# Design review: a helical minibinder for a DUF1440 protein

The target is a DUF1440 domain-containing protein from Pseudoroseomonas aestuarii, possibly a single domain of it: MRWMVAGLLGGLAGGVATSVAMKGGRQAGLLHDTLDRRGEDWLDRMAGTRRRLGEAGTTLLEQSGHGMASLAFGAGYGALRAQLPHGSPALLGTAYGAGLYAVGIAGIAPRLGITEGERRAGPALAAQRLGMHVLFGLATALVAEAAHARLSASDR

The starting binder is a 67-residue minibinder with two helices: SELIRQYRAARAALRLVERAERRLERAGGDDDDDRRFRRFLEFRRKGAEVLIKVHEAGIRLVARALA

The predicted pose of the binder on its target:
């Protein structure tokens, strides 16, 4: 129970951290393509969202989709943390973020047609995507740990 | 500040989805594309509602930490 709530709050923080990093990377000219846009483009192909909601509506759904994904993965971290022995949140978060990249971005996304695949994306974009997911996992784990400690203290 | 911006985006997304649901209901369309879009809207509505609740909880925790 408490790890699930902690994971949701951790995922919230991870989503904020990656959003800030994406803004900084775009300002430095390092990020050219976001997975949030790719995901919403895929949903548009599936559901006709741009036709029905317009460009502004689609952009808003891209932003909320980022948040929804962040909470889902944060809840996933919380569920895993509840099952694992005590360990370093930095190591668990890094491993979780790398795992999210490996399974979701390198595996599932190209099979669904969301991306062209990491080999075709090239090493620079793949590294950016991996780094953003590791950042997400690390922020999620650290904040989840702090939130869980606070939730446990409030029960005393 | 980014936390608050994401919260506002979630609330705006919920309003967008609710308006789109009402338009779809008034139009009365029931073909496969309309049913698929209705299911999509239901998913996004529920997601936005959860997002709003978690953001509110996060904002309250930050406010308490700063008090």
């Amino acid at each position: 129970m408490r790890w699930m709530v902690a994971g949701l709050l951790g995922g919230l923080a991870g989503g904020v951290a990656t959003s800030v990093a994406m803004k900084g990377g775009r300002q430095a000219g390092l990020l050219h393509d976001t997975l949030d846009r790719r995901g919403e483009d895929w949903l548009d192909r599936m559901a006709g969202t741009r036709r029905r909601l317009g460009e502004a509506g689609t952009t808003l759904l891209e932003q909320s989709g980022h948040g929804m994904a962040s909470l889902a993965f944060g809840a996933g971290y919380g569920a895993l943390r509840a099952q694992l022995p005590h360990g370093s949140p930095a190591l668990l978060g890094t491993a979780y973020g790398a795992g999210l990249y490996a399974v979701g971005i390198a595996g599932i996304a190209p099979r669904l047609g969301i991306t062209e695949g990491e080999r075709r994306a090239g090493p620079a974009l793949a590294a950016q995507r991996l780094g953003m997911h590791v950042l997400f996992g690390l922020a999620t784990a650290l904040v989840a740990e702090a939130a869980h400690a606070r939730l446990s203290a409030s029960d005393r | 500040s980014e936390l608050i911006r994401q919260y506002r985006a979630a609330r705006a997304a919920l309003r967008l989805v609710e308006r789109a649901e009402r338009r779809l209901e008034r139009a009365g369309g029931d073909d496969d594309d309309d049913r698929r879009f209705r299911r999509f809207l239901e998913f996004r509505r529920k997601g936005a509602e959860v997002l709003i609740k978690v953001h509110e909880a996060g904002i309250r925790l930050v406010a308490r930490a700063l008090a």

The site is helical and largely hydrophobic. Binder helix 1 runs from the target's L12, V16, S19 and K23 to its L60 and L53. Binder helix 2 runs back from the target's R52, past its L43, L61, S64, M68 and L71, to its L8 and L9, ending near its R150. All structures and binding effects here are computed estimates, still to be confirmed by experiment.

Each round changes the incumbent, the best design so far, and is judged against it.

## Round 1: L3V + R44I

In a word, the prediction for L3V + R44I is worse, and by a wide margin. Binder L3 ordinarily rests on target L12 and V16. Binder R44, in the middle of helix 2, forms a salt bridge with target E40, hydrogen-bonds to target S64 and the L61 backbone, and lies against target L61 and M68. Isoleucine can make none of those polar interactions, and both replacements are shorter and branch close to the backbone, which may spoil the fit. The variant has no reliable placement on the target.

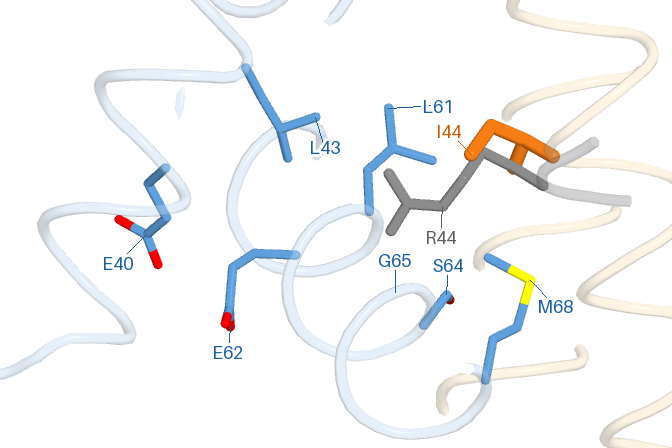
R44I near target E40, L61, S64 and M68, with the old side chain gray, the new one orange and target residues blue. In every panel, a dashed line is a polar contact in that particular model; the text goes by what most predictions agree on, which may be fewer bonds.

## Round 2: A9E + A12P + R36Q

The binder takes A9E + A12P + R36Q, and the predicted outcome for binding is a steep decline. In helix 1, A12 sits against target L60, while A9 grazes target L60 and Q63. Binder R36 only brushes target M46. Proline probably disrupts the helix where it meets the target, and glutamate brings charge close to a leucine, but no dependable complex emerges to test either idea.

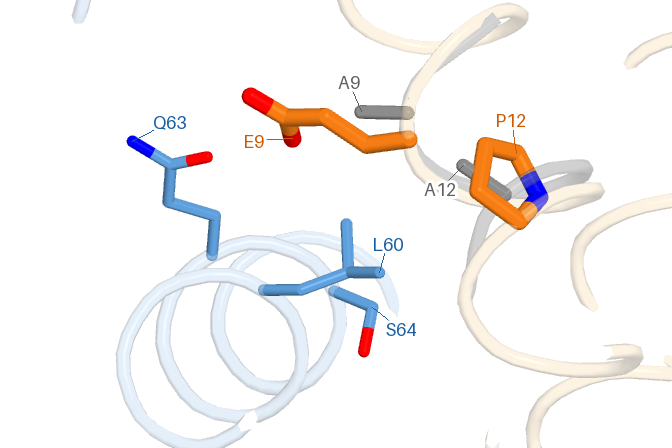
A9E + A12P beside target L60, Q63 and S64.

## Round 3: F43W + R44K

If F43W + R44K is made, predicted binding is likely to be comparable. Binder K44 keeps the packing and backbone hydrogen bond with target L61 but gives up target E40, S64 and M68. Binder W43 loses the phenylalanine's contact with M68 too, and binder V54 leaves target L8. New contacts from binder A13 to target L60 and binder V50 to target M68 may compensate. The salt bridge to E40 appears dispensable, and the starting design stays the incumbent.

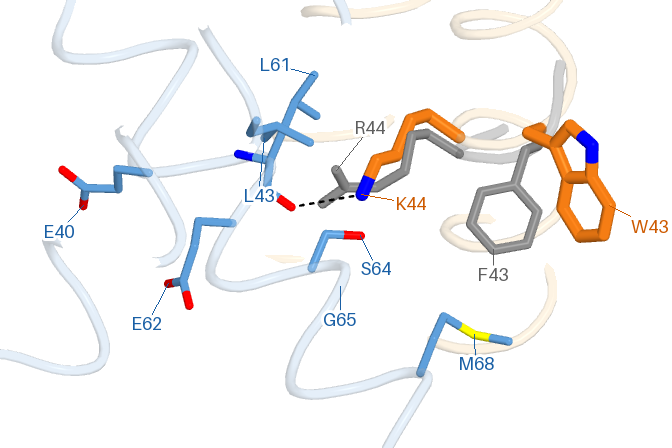
F43W + R44K with target E40, L61, S64 and M68.

## Round 4: L16I + F37W + F40Y + L51F

The short verdict on L16I + F37W + F40Y + L51F is much poorer predicted binding. All are interface positions. Binder L16 covers target L53, G57, L60 and L61; binder F37 meets target R52 and L53; binder F40 nestles among target L43, A47, T49 and L61; and binder L51 lies on target S64, G67 and L71. Extra bulk or altered branching could crowd any of these, and the complex is too uncertain to show which.

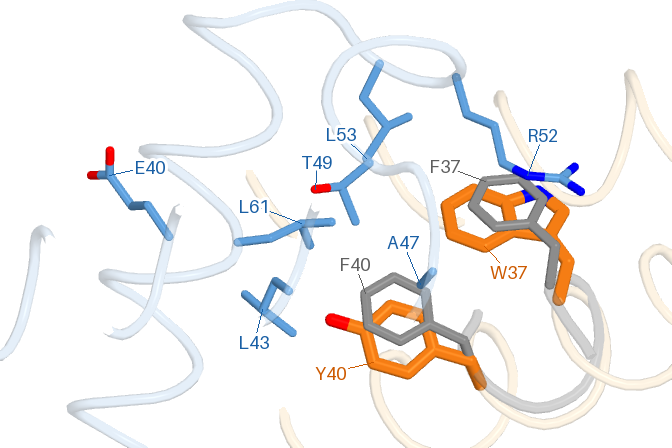
F37W + F40Y among target L43, A47, T49, R52, L53 and L61.

## Round 5: R23Q + R44I + V50M + G58D

With R23Q + R44I + V50M + G58D, modelled binding falls sharply. No trustworthy binding arrangement is found. Isoleucine again removes the polar contacts of binder R44, while binder D58 puts a charge where glycine skimmed target L9 and L12. Binder R23 and V50 had only marginal contacts, the former with target R52 and L53 and the latter with target L71. R44I is a recurring suspect, though never tested alone.

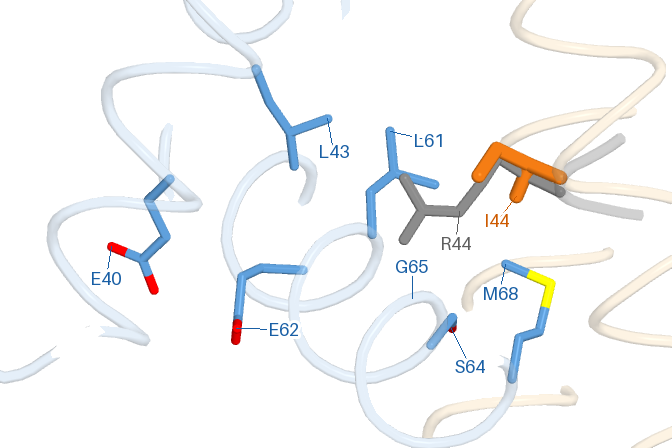
R44I surrounded by target E40, L43, L61, S64 and M68.

## Round 6: R44V + G58W

If R44V + G58W is made, binding is expected to be far weaker. Valine is probably too short to span target L61 and M68 as arginine does. Tryptophan at binder position 58 may not fit so close to target L9 and L12. Either could explain why the binder finds no convincing position.

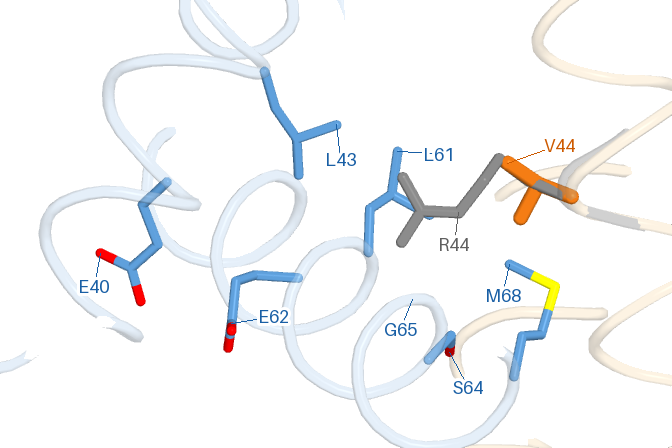
R44V near target L61, S64 and M68.

## Round 7: R44W + V50F

Summed up in a word, the prediction for R44W + V50F is better. Binder W44 gives up the E40 salt bridge and the backbone hydrogen bond, but spreads over target L43, L61, G65 and M68 and still hydrogen-bonds to target S64. Tryptophan offers a broad nonpolar face and a ring NH, which seems to suit this hydrophobic patch with a serine in it. Binder F50 reaches target L8 and L71, where valine only grazed L71.

The gain comes despite binder L16, F43 and V54 losing target L61, M68 and L12, respectively. Both changes enter the incumbent.

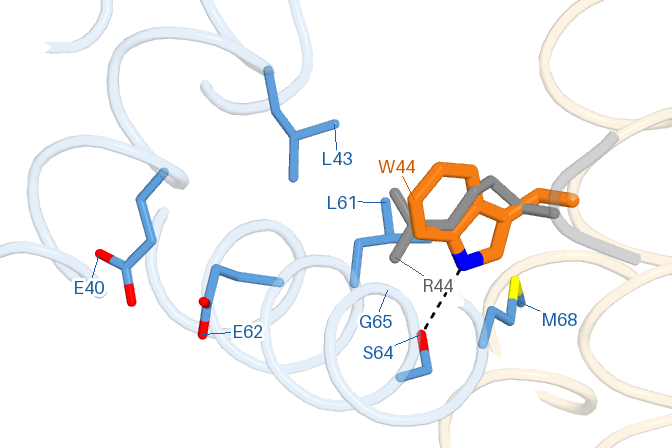
R44W against target L43, L61, S64, G65 and M68.

## Round 8: G29A + H55Q + A63R

The next change is G29A + H55Q + A63R, and the computed outcome for binding is an improvement. Binder Q55 lies on target L12 just as histidine did. Position 29, in the binder's loop, and position 63, late in helix 2, make no lasting target contact before or after. Binder L51 gains target M68, while binder L16 loses target L60. These small shifts do not clearly explain the result. All three changes are carried forward.

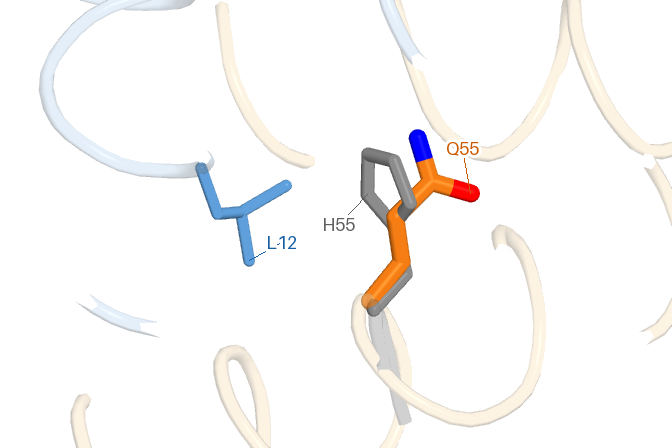
H55Q next to target L12.

## Round 9: A10S + E42A + F50V

If A10S + E42A + F50V is made, modelled binding is about the same. Binder S10 loses alanine's faint contact with target S64, and position 42 stays clear of the target. Returning to V50 surrenders target L8 and most of the contact with target L71, at no evident cost. This hints that W44 supplied most of the gain in round 7, although the accompanying changes blur the test. The incumbent keeps F50.

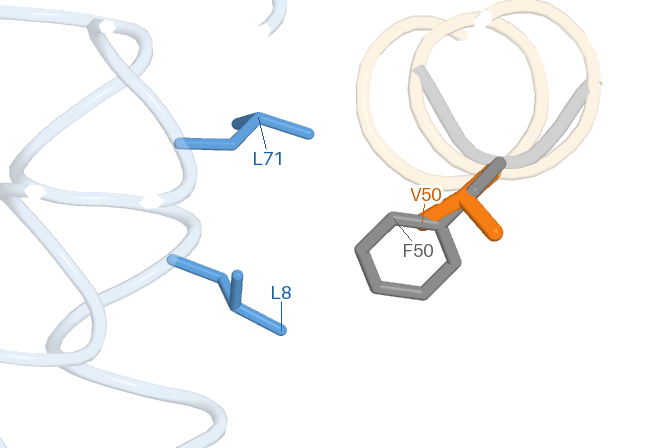
F50V beside target L8 and L71.

## Round 10: L24G + D34P + F37Y

For L24G + D34P + F37Y, the one-word forecast is worse. Each change weakens the binder's hold around target R52 and L53. G24 loses a light touch on R52, P34 removes the salt bridge to it, and Y37 keeps R52 but lets go of L53. Glycine and proline may also loosen the helices on either side of the loop.

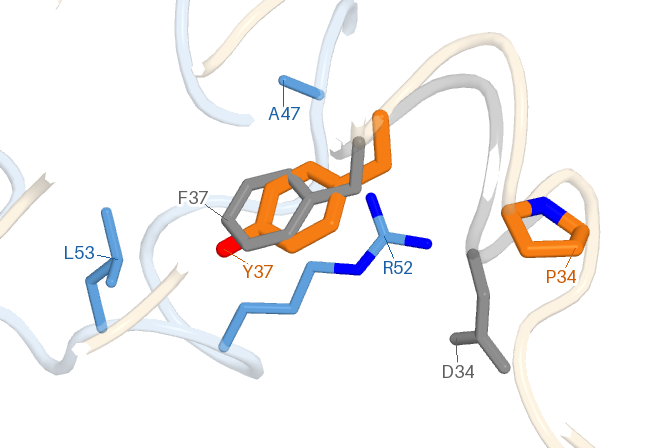
D34P + F37Y near target A47, R52 and L53.

## Round 11: R23W + G47F

The binder receives R23W + G47F, and predicted binding drops heavily. Binder W23 loses arginine's slight contact with target R52 and L53. Binder F47 presses on target M68, which glycine hardly reached. The added contact does not explain a decline, but a large ring here might wedge helix 2 away from the target.

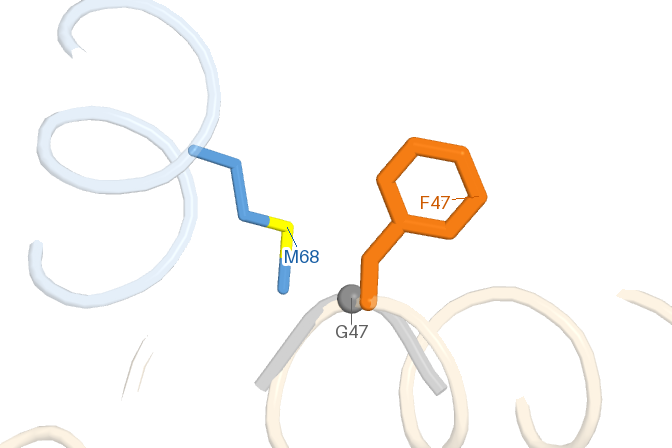
G47F against target M68.

## Round 12: R5G + Q6Y + A48L

If R5G + Q6Y + A48L is made, binding is predicted to be poorer. Binder G5 removes a positive charge near target K23, and binder L48 trades a faint touch on target M68 for packing on target S64. However, binder Y6 lies on target V16 and S19 without glutamine's hydrogen bond to S19. Binder E2 also loses those residues and its salt bridge with target K23. Losing this polar anchor plausibly outweighs the relief of charge repulsion.

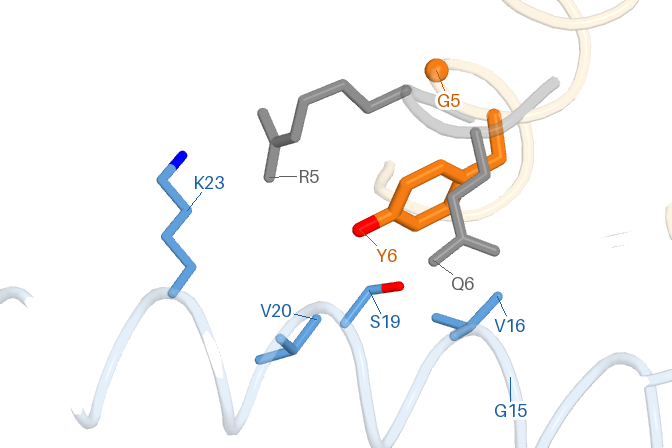
R5G + Q6Y along target V16, S19, V20 and K23.

## Round 13: D33E + F37L + L51I

Put briefly, D33E + F37L + L51I is far worse for predicted binding. In the incumbent, binder D33 forms salt bridges with target R51 and R52, binder F37 covers target R52 and L53, and binder L51 fits against target S64, G67, M68 and L71. The substitutions preserve charge or hydrophobicity, yet the binder no longer settles into a credible pose. Shape and length apparently matter at one or more of these positions.

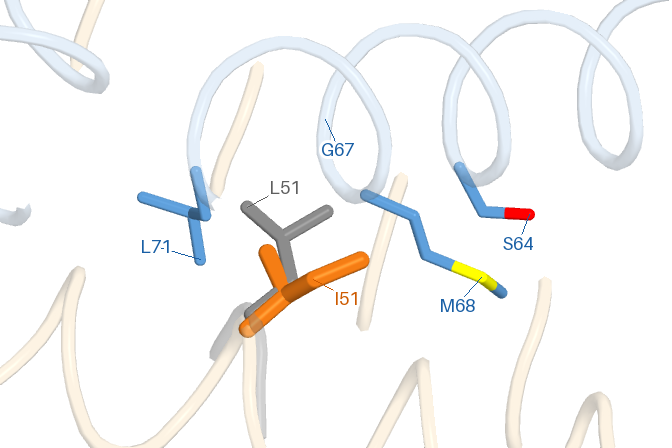
L51I with target S64, G67, M68 and L71.

## Round 14: R23Y + F37N + L51T + V54Y

Applying R23Y + F37N + L51T + V54Y brings a large decline in computed binding. Binder N37 and T51 put smaller, polar groups where hydrophobic side chains met the target. Binder Y54 needs much more room than valine occupies against target L8 and L71, and Y23 replaces an arginine at the edge of the site. With the placement unresolved, the cause remains open.

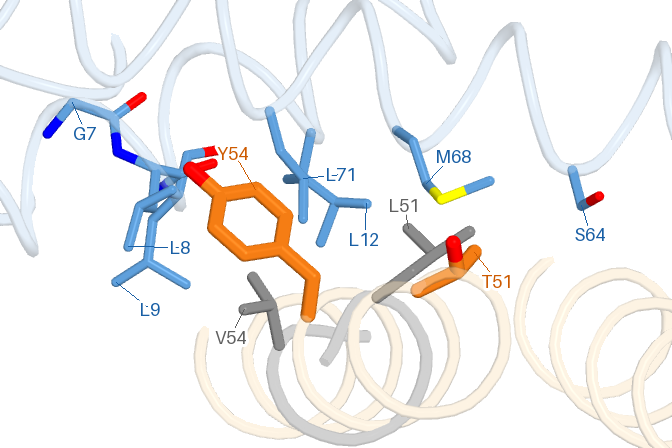
L51T + V54Y, laid onto the earlier design's pose, near target L8, S64, M68 and L71.

## Round 15: E2D + G47V

If E2D + G47V is made, modelled binding is likely to be much poorer. The shorter binder D2 keeps target V20 but loses V16, S19 and the K23 salt bridge, and binder L3 also leaves V16. Binder V47 now packs on target M68, while binder W44 loses M68 and merely rests on target S64 without its hydrogen bond. New contacts from binder F50 to target M68 and binder R23 to the target R52 backbone do not make up for this. As in round 11, a side chain at position 47 may intrude on a tight space.

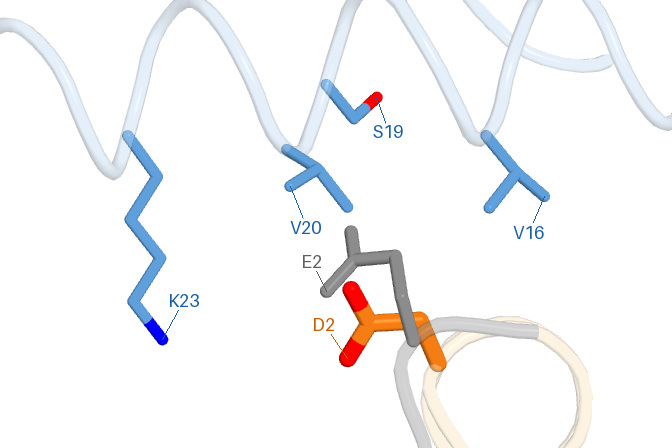
E2D near target V16, S19, V20 and K23.

## Round 16: A48G + F50H + L51A

In a word, the computed result of A48G + F50H + L51A is worse. Binder H50 leaves target L8 and L71, and binder A51 keeps only a trace of leucine's contacts, at target M68 and L71. Binder G48 still grazes M68, and binder Q6 gains a hydrogen bond to the target G15 backbone. Since the ring at position 50 seemed expendable in round 9, L51A is the stronger suspect, though histidine's polarity and glycine's flexibility may contribute.

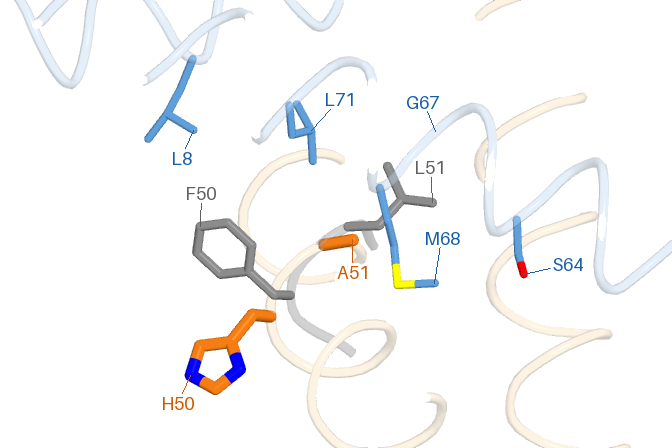
F50H + L51A facing target L8, S64, G67, M68 and L71.

## Round 17: I4E + D32P + R64E + L66A

The binder is changed by I4E + D32P + R64E + L66A, and predicted binding improves. Binder R64 sat near the like-charged target R150 in the starting design and has no stable contact in the incumbent. E64 forms a salt bridge with R150. Binder positions 4, 32 and 66 stay off the interface, so the new charge pair is the likeliest explanation, though it is not isolated. All four changes join the incumbent.

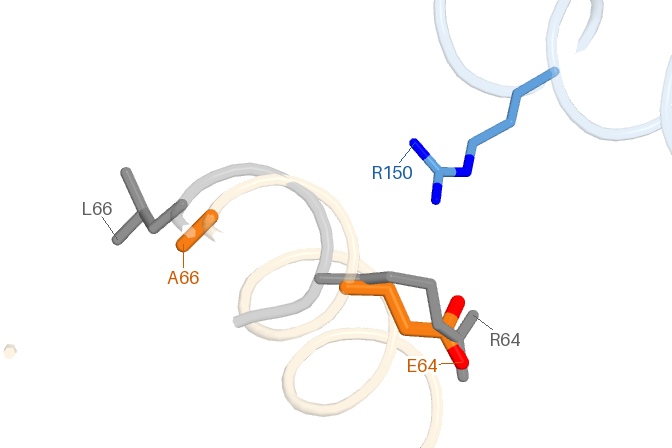
R64E + L66A, with target R150.

## Round 18: E18L + E25R + A57V

If E18L + E25R + A57V is made, predicted binding should be comparable. Binder positions 18 and 25, both in helix 1, make no persistent target contact. Binder V57 adds hydrophobic packing on target L9, while binder F37 loses target A47, and these may roughly cancel. The incumbent stands.

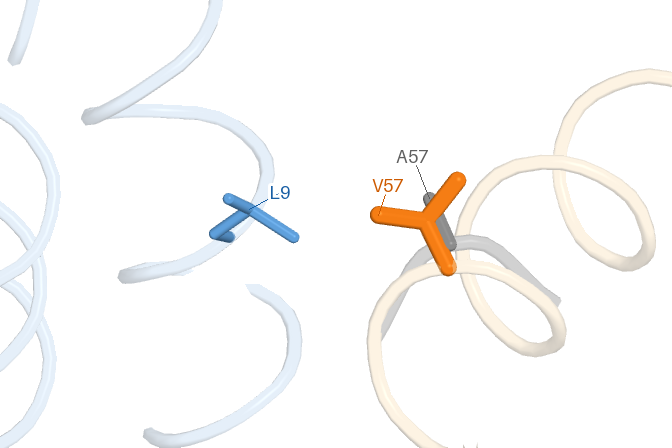
A57V beside target L9.

## The resulting design

The best design overall comes from round 17: SELERQYRAARAALRLVERAERRLERAGADDPDDRRFRRFLEFWRKGAEFLIKVQEAGIRLVREAAA

It carries I4E + G29A + D32P + R44W + V50F + H55Q + A63R + R64E + L66A. Its predicted binding is far better than the starting design's, and its interface is modelled with confidence.

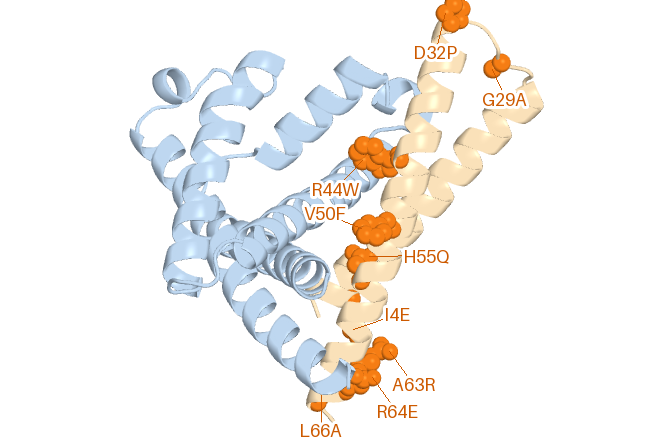
The final complex, with the target pale blue, the binder pale orange and side chains that differ from the start as orange spheres.

## What this target wants

The predictions favor a hydrophobic core centered on binder W44, covering target L43, L61, G65 and M68 while hydrogen-bonding to target S64. Around it, they favor binder F37 at target R52 and L53, F40 in the pocket by target L43 and A47, and L51 against target S64, G67, M68 and L71. Small alanines at binder positions 12 and 13 meet target L60, and hydrophobic binder L3, L16, V54 and L61 extend the interface. Position 50 appears to accept phenylalanine or valine.

At the edges, the models favor acids facing the target's positive charges: binder E2 at K23, D34 at R52 and E64 at R150. Binder Q6 adds a hydrogen bond to target S19.

The predictions disfavor isoleucine or valine at binder position 44, bulk at glycines 47 and 58, proline at 12, shortening E2, and the replacements tried for F37 and L51. Each warning comes from combined changes, so it marks a risk without proving a cause.